# Refining a Helical Minibinder Against a Histidine Kinase

## The target and its site

The target is a histidine kinase from Eubacteriales, or possibly one domain of it. Histidine kinases are signalling enzymes that bacteria use to sense and respond to their surroundings.

Target sequence: MVNLDKKILYEQLDNFQILRHDFLNYFQVIKGYLQLNMPDKALAYIDEVLVEIRPQQDIYKIGQKTLLGILLGWYFKLRLKGAEFVLDFPPEMKNEEFWLNHWQEEYALSFSGYTKDCLDLFVQGDQDVETLTAKIQFGVISGGFSCEFRLYKEDNLLEMNVYSTVYQKV

The binder is a minibinder of 80 residues.

Starting binder sequence: MSEKEIKIKITLKLFLLVLLFVELFSSDEDIKKRAKRISEYIKKNAPKGEQSILNAVSKELSELAKEFGLKDIIIKIIEE

Predicted starting complex, target first:
């Protein structure tokens, strides 16, 4: 099998280019509105951008780099499906030292597989994915972590999938 | 809202976008920490007055933005 760290690295490089391109495009649009003397449209667009980038800001707060890379890849794939990404996690997960005792390298493969299983929930049928919200909640477990994926259409829970590092220590 | 008030509000929010870009894409950890610090200063002090924040941070932000080719956008907004 291809080394998972190499796969995550390649995905991070791709995601880096996408995010950089998005930011440069944001700046060009803002500049365009200002050059056309349309400051109200520039302001409204900036407010829209600040809302749009919140999920990336939340992902970058995670203190474990491999997990961050997997989450970022997950985010971009959900974005391609038109789903909103909402991330919530305990504050201690921002701390790199927390992860010294809660991350093991085998978690990368199992968690990456879990994210793919969650993405497969979108491929069922021809539905309007732009109305979907993916809520992702992390929890602390001794020596590891848990993750709960909930897929909503408006306020209705459609699917749920749970990951726990307890089940991955075989 | 006056045209000047709109420009100041745009400038501060644009600063937040530039600072986020620097924080995400700089390879220099000192520069990332500076960007994060200035961003937090802007967010904390915004209720106290947008003009005073603009005066306090615009030089340092212009220097950070220069490294990433964003100086032209920021200079036009600051100077106008």
């Amino acid at each position: 099998m291809v080394n998972l760290d190499k796969k995550i690295l390649y995905e991070q490089l791709d995601n880096f280019q996408i995010l950089r391109h998005d930011f440069l495009n944001y700046f060009q649009v803002i500049k365009g509105y200002l050059q056309l003397n349309m400051p109200d449209k520039a302001l409204a667009y900036i407010d829209e951008v600040l809302v749009e980038i919140r999920p990336q800001q939340d992902i970058y707060k995670i203190g474990q780099k491999t997990l961050l890379g997997i989450l970022l890849g997950w985010y971009f794939k959900l974005r391609l499906k038109g789903a909103e990404f909402v991330l919530d996690f305990p504050p201690e997960m921002k701390n790199e030292e927390f992860w010294l005792n809660h991350w093991q390298e085998e978690y990368a493969l199992s968690f990456s597989g879990y994210t793919k299983d969650c993405l497969d929930l979108f491929v069922q049928g021809d539905q309007d994915v732009e109305t979907l919200t993916a809520k992702i909640q992390f929890g602390v477990i001794s020596g590891g972590f848990s993750c709960e994926f909930r897929l909503y259409k408006e306020d209705n829970l459609l699917e749920m999938n749970v990951y726990s590092t307890v089940y991955q220590k075989v | 809202m006056s045209e000047k008030e709109i420009k100041i509000k745009i400038t501060l929010k644009l600063f937040l976008l530039v600072l986020l870009f620097v924080e995400l894409f700089s390879s220099d950890e000192d520069i990332k920490k500076r960007a994060k610090r200035i961003s937090e200063y802007i967010k904390k002090n915004a209720p106290k007055g947008e003009q005073s924040i603009l005066n306090a941070v615009s030089k340092e932000l212009s220097e950070l933005a220069k490294e990433f080719g964003l100086k032209d956008i920021i200079i036009k907004i600051i100077e106008e």

All the structures and outcomes below come from computation; none has been measured in the laboratory.

The site lies on target helices. Its middle is greasy, with F23, F27, L34, L43, L50 and I53, while R20, D40, D47, Q56 and Q57 add charge and polarity. The binder's helix 1 supplies most of the contacts. I6 and I10 sit near P39 and L43, K13 forms a salt bridge with D47, L14, L17 and V18 touch F27, and L20, F21, L24 and F25 continue along the helix toward F23, R20, Y60 and F16. Helix 4 adds L70, I73 and I77.

Each trial is compared with the baseline, the best design so far, which at first is the starting design.

## Trial 1: F25V

This trial makes one swap, F25V, toward the far end of helix 1. The change is predicted to hurt, and by a large margin, so the baseline stays as it was. In the baseline, the binder's F25 packs against the target's F16, L19 and R20. With V25 the model finds no placement it can trust, so there are no new contacts to read. A likely reason is size: valine is much smaller than phenylalanine and can cover less of that surface.

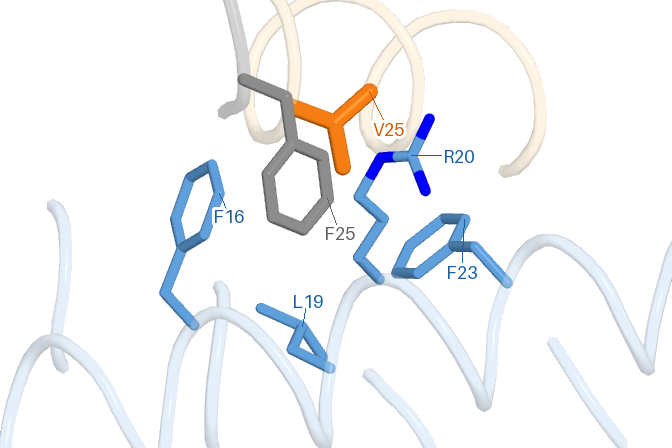
Close-up of F25V laid onto the earlier design's pose, with the old side chain gray, the new one orange and the target's F16, L19, R20 and F23 blue. Dashes in these pictures mark polar contacts in a single prediction; a bond that most other predictions lack is treated as absent in the text.

## Trial 2: N55D

The single swap here is N55D, on the binder's helix 3. The N55D variant is predicted to be a far weaker binder than the baseline, which is kept. N55 has no steady contact with the target, and the variant's pose cannot be relied on. The swap adds a negative charge, but the contacts do not explain why that should matter so much.

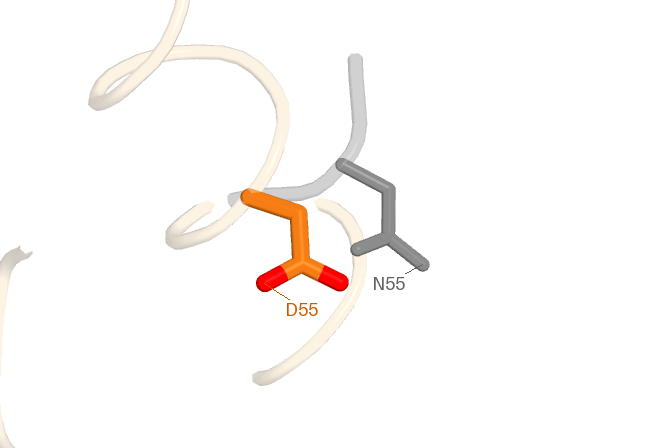
Close-up of N55D laid onto the earlier design's pose, with no target residue close enough to be drawn.

## Trial 3: I6Y, V18Y and L20Y

Three helix 1 residues become tyrosine together: I6Y, V18Y and L20Y. The triple variant is expected to bind far more weakly than the baseline, so none of the swaps is kept. Before the change, I6 packs on the target's P39, V18 on F27, and L20 on F23, I53 and Q57. Afterward the prediction gives no dependable interface. Three tyrosines bring bulk and polar hydroxyls to mostly greasy contacts, which may be too much at once, but the trial cannot say which swap matters most.

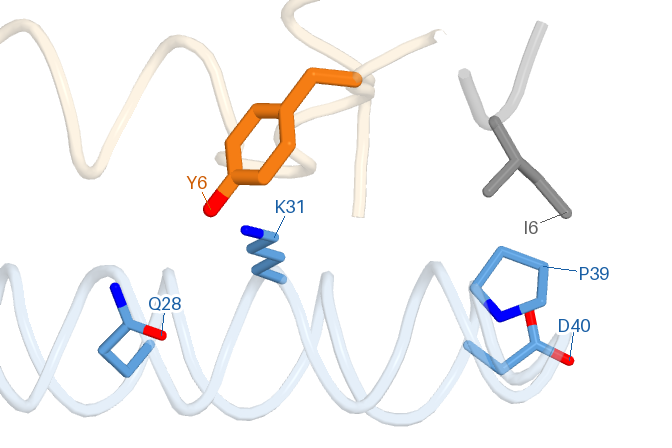
Close-up of I6Y laid onto the earlier design's pose, with the target's Q28, K31, P39 and D40.

## Trial 4: K9F and F21L

This trial pairs K9F with F21L, both on helix 1. As for how the pair fares, it is predicted to bind the target far worse, and the baseline is unchanged. The binder's K9 packs on L43, while F21 reaches R20, F23 and F27. The variant's pose is too uncertain to show what replaces those contacts. Leucine lacks the aromatic ring that F21 sets among the target's phenylalanines, which may contribute, though K9F could equally be responsible.

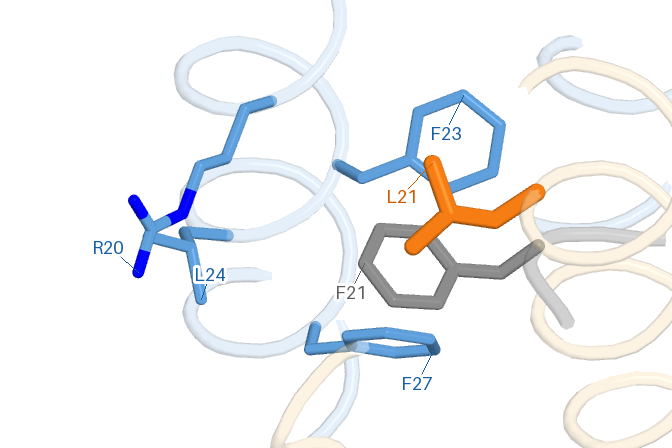
Close-up of F21L, with the target's R20, F23, L24 and F27.

## Trial 5: F25L and L70G

Here F25L on helix 1 is combined with L70G on helix 4. The change seems to hurt, again with a large predicted loss, and neither swap is carried forward. F25 starts on F16, L19 and R20, and L70 on F27. No trustworthy pose emerges for the variant. Glycine has no side chain with which to cover F27, a plausible part of the loss, but the two swaps are not separated.

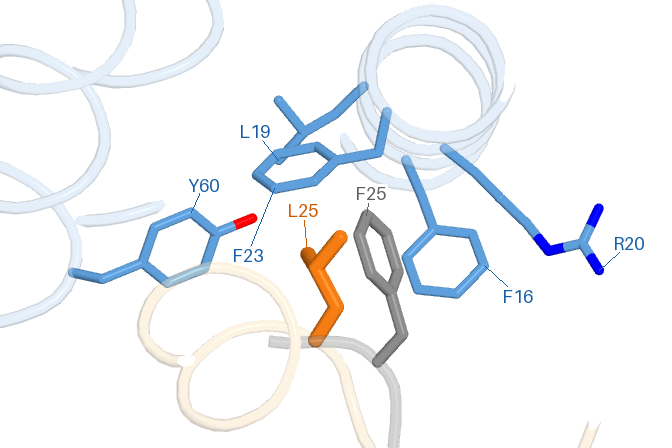
Close-up of F25L laid onto the earlier design's pose, with the target's F16, L19, R20, F23 and Y60.

## Trial 6: I10L and F21Y

Two helix 1 swaps come together, I10L and F21Y. The double variant is predicted to be a far stronger binder than the baseline, and both swaps carry forward. L10 keeps I10's contacts with L34, P39 and L43 and adds A42. Y21 keeps the contacts with R20, F23 and F27, adds L24, and forms a hydrogen bond to R20. Tyrosine probably suits this spot because it pairs an aromatic ring with a polar hydroxyl, but the share owed to each swap is unknown.

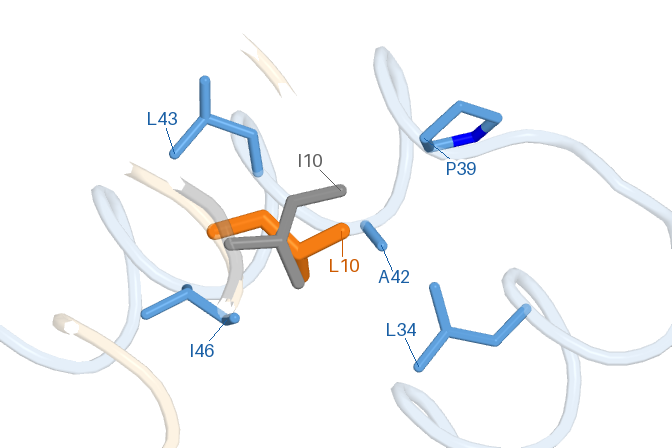
Close-up of I10L, with the target's L34, P39, A42, L43 and I46.

## Trial 7: I6F and L24R

Against the new baseline, this trial makes I6F and L24R, at opposite ends of the helix 1 contact surface. The pair is expected to show weaker predicted binding than the baseline, which stays in place. F6 keeps P39, gains L34 and L43, and gives up D40. R24 keeps Y60 but loses F23. One possible reason is that arginine trades a greasy contact for a charge with no polar partner in this pose. Because the swaps came together, neither can be blamed alone.

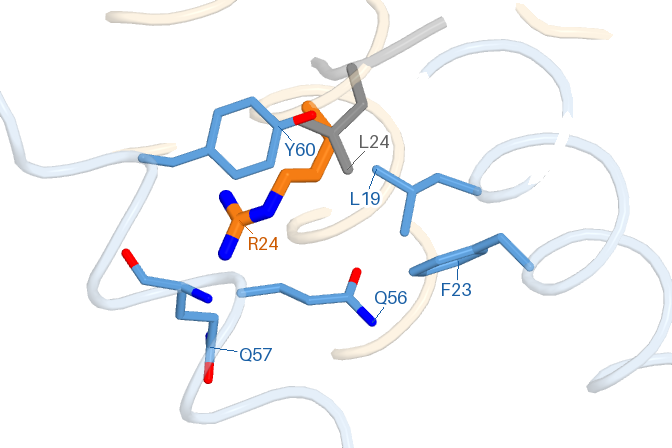
Close-up of L24R, with the target's L19, F23, Q56, Q57 and Y60.

## Trial 8: I6F, L16Q and L20I

I6F returns, now with L16Q and L20I, all on helix 1. The outcome for this trio is that it is predicted to bind the target better, and all three swaps join the baseline. F6 again packs on L34, P39 and L43. Q16 touches L50, where L16 had no steady contact, and I20 keeps L20's contacts with F23, I53 and Q57. Nearby, the binder's E23 gains a hydrogen bond to Q57. The larger greasy surface of F6 may help, but the gain belongs to the set.

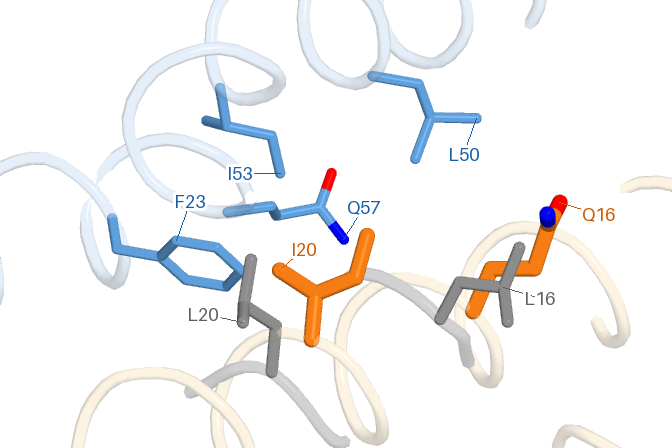
Close-up of L20I and L16Q, with the target's F23, L50, I53 and Q57.

## Trial 9: S62I

The only swap is S62I, on helix 3. The change seems to do nothing: predicted binding is about the same, and the baseline is kept. Neither S62 nor I62 has a steady contact with the target, which fits the flat result.

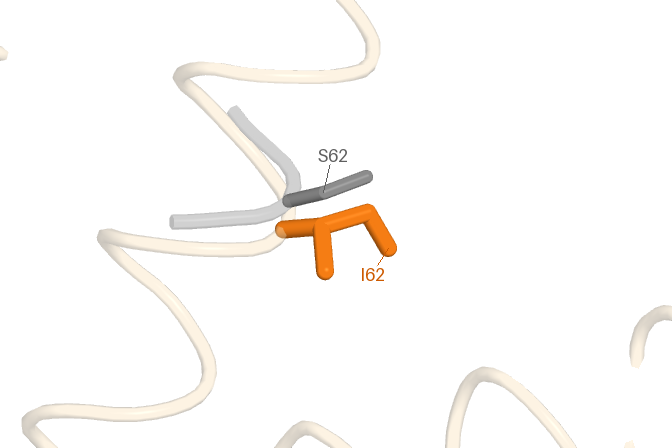
Close-up of S62I, with no target residue close enough to be drawn.

## Trial 10: K13R, Y21M and E23N

Three helix 1 swaps are made: K13R, Y21M and E23N. This variant is predicted to be a weaker binder than the baseline, so it is set aside. R13 preserves K13's contacts with L43 and I46 and its salt bridge with D47. M21 loses the contact with R20, though it gains F27, and N23 loses E23's hydrogen bond to Q57. The lost polar contacts probably matter more than the arginine, which keeps the positive charge, but the trial does not isolate them.

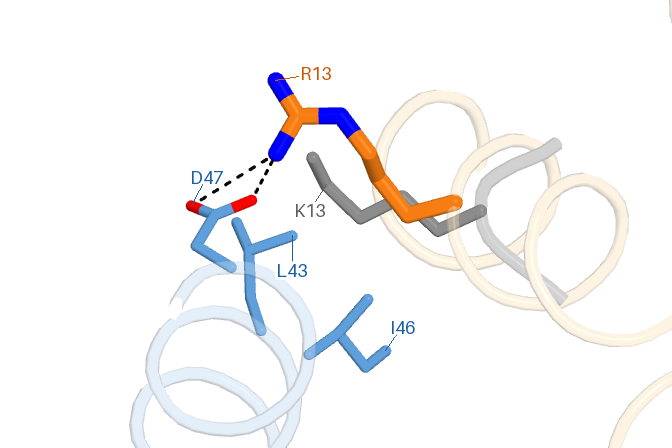
Close-up of K13R, with the target's L43, I46 and D47.

## Trial 11: L24H, F25L and E80Q

L24H and F25L on helix 1 are joined by E80Q in the loop at the binder's end. The variant is expected to show predicted binding on par with the baseline, which remains. H24 keeps Q56, Q57 and Y60, adds L19, and gains a hydrogen bond to Q56. L25 holds F16 and L19 but loses R20 and F23, while Q80 keeps L34 and loses Q35. Gains and losses may roughly cancel.

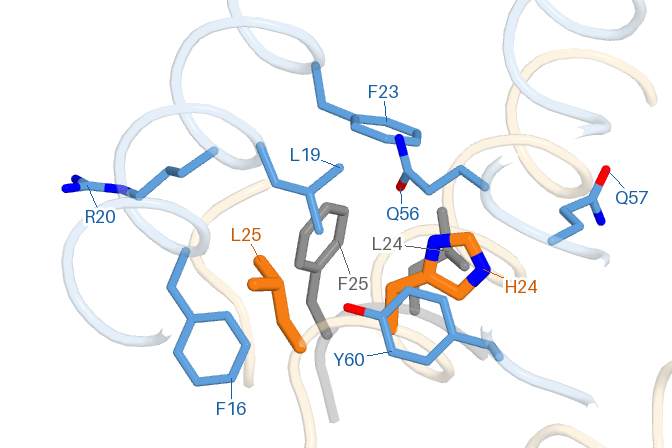
Close-up of L24H and F25L, with the target's F16, L19, R20, F23, Q56, Q57 and Y60.

## Trial 12: L24R

L24R is now tried alone. With this variant, the prediction is that the binder holds the target better, and R24 enters the baseline. L24 packs on Q56, Q57 and Y60; R24 keeps Y60 and forms hydrogen bonds to both glutamines. A polar, charged side chain probably suits these polar neighbors better than leucine does. In trial 7 the same swap, made alongside I6F in an earlier baseline, showed no such bonds.

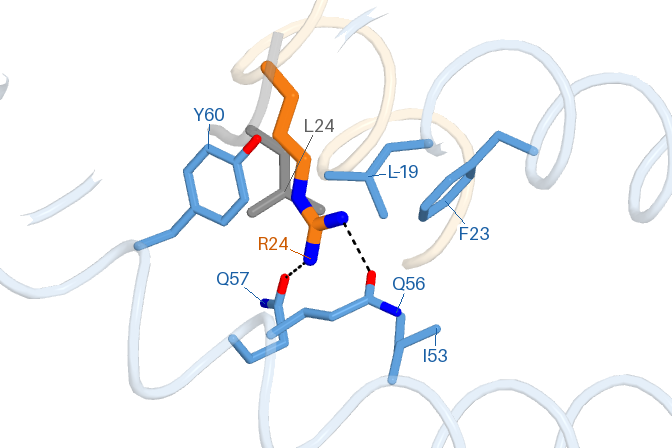
Close-up of L24R, with the target's L19, F23, I53, Q56, Q57 and Y60.

## Trial 13: F6V, F68E and E80Q

The swaps are F6V on helix 1, F68E on helix 3 and E80Q in the end loop. The change is predicted to hurt, and the baseline stands. V6 keeps P39 but loses D40 and L43. E68 loses F68's contacts with L24 and F27, and Q80 only grazes L34. Valine's smaller size and glutamate's charge both look poorly suited to greasy contacts, but their effects are not separated.

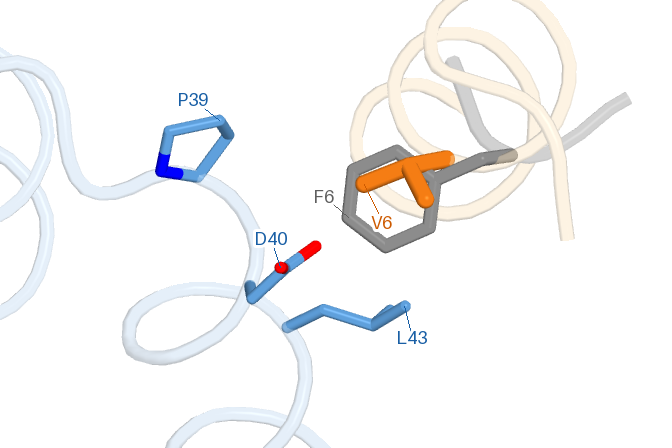
Close-up of F6V, with the target's P39, D40 and L43.

## Trial 14: F6H and L14R

This trial joins F6H and L14R on helix 1. The pair is predicted to be a far weaker binder than the baseline, which is retained. F6 packs on P39, D40 and L43, and L14 on F27, I30 and I46. The model cannot place the variant with confidence. Putting a charged arginine among L14's wholly greasy neighbors is a likely problem, though F6H may add to it.

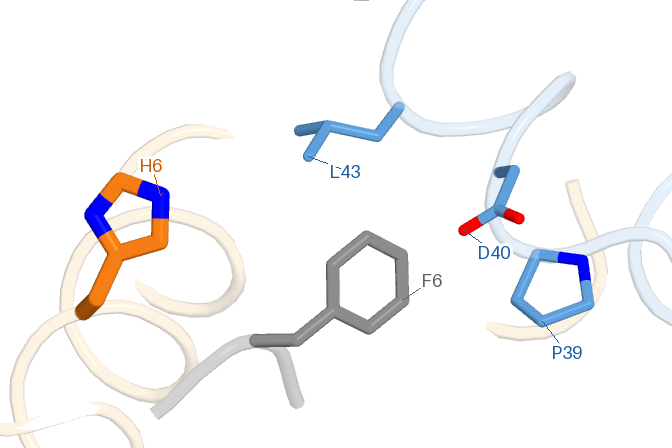
Close-up of F6H laid onto the earlier design's pose, with the target's P39, D40 and L43.

## Trial 15: K13V and V18R

K13V and V18R, both on helix 1, are made together. The variant is expected to bind far more weakly than the baseline, and neither swap is kept. K13 packs on L43 and D47 and forms a salt bridge with D47, while V18 packs on F27. No reliable pose is found. Valine cannot form that salt bridge, a probable cost, but the part played by V18R is unknown.

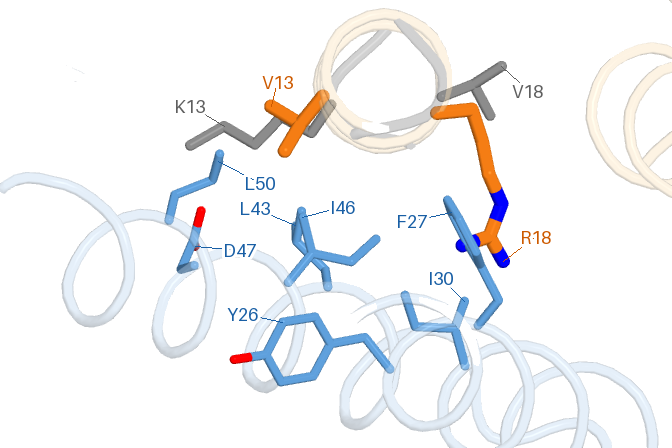
Close-up of K13V and V18R laid onto the earlier design's pose, with the target's Y26, F27, I30, L43, I46, D47 and L50.

## Trial 16: K13Q and F68L

K13Q on helix 1 is paired with F68L on helix 3. The verdict on this pair is that it is predicted to bind the target far worse, so the baseline holds. K13 starts on L43 and D47, with its salt bridge to D47, and F68 on L24 and F27. Glutamine is polar but uncharged, so it cannot keep that salt bridge, and leucine removes the aromatic ring at 68. Either loss could contribute, and the uncertain pose does not settle which.

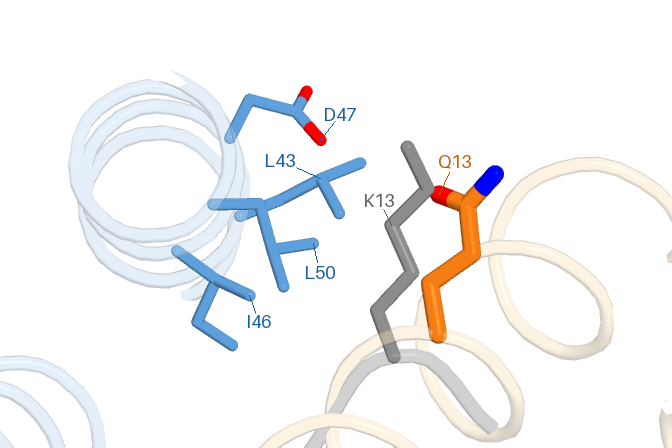
Close-up of K13Q laid onto the earlier design's pose, with the target's L43, I46, D47 and L50.

## The final design

The best design overall is the baseline set in trial 12. It carries I6F, I10L, L16Q, L20I, F21Y and L24R, and is predicted to bind far better than the starting design.

Final binder sequence: MSEKEFKIKLTLKLFQLVLIYVERFSSDEDIKKRAKRISEYIKKNAPKGEQSILNAVSKELSELAKEFGLKDIIIKIIEE

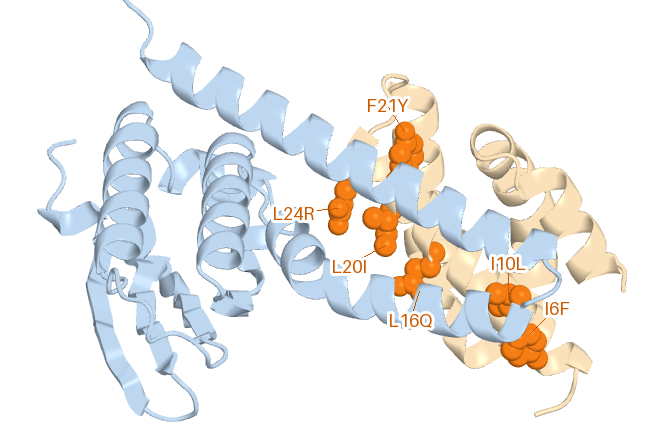
The whole final complex, with the target pale blue, the binder pale orange, and the side chains that differ from the start shown as orange spheres.

## What this target wants from a binder

The predictions favor a helix 1 that is greasy through its middle and polar where the target is polar. Position 6 favors phenylalanine near P39 and L43; valine, histidine and tyrosine all appear in variants predicted to do worse, though always with other swaps. Leucine at 10 and isoleucine at 20 belong to sets with predicted gains. Leucine at 14 and valine at 18 face F27, and the variants placing arginine there are predicted to fare far worse, again in combination.

Position 13 favors a positive charge facing D47. Both variants that remove it are predicted to be far weaker, while arginine keeps the salt bridge, although its trial gives no clean verdict. Position 21 favors tyrosine, whose ring and hydroxyl suit F23, F27 and R20. Position 24 has the clearest support: arginine, tested alone, improves the later baseline's predicted binding beside Q56 and Q57, although its benefit appears to depend on context.

At 25, phenylalanine is the safest choice. Valine alone is predicted to be far worse, while leucine gives mixed results in combinations. Greasy side chains at 68 and 70 cover F27, and phenylalanine is favored at 68.

The things to avoid are small side chains where a large one covers the surface, charges set against greasy patches, and loss of the charge facing D47. Distance from the target is no guarantee of safety: S62I changes little, yet N55D is predicted to be very costly for reasons the contacts do not reveal.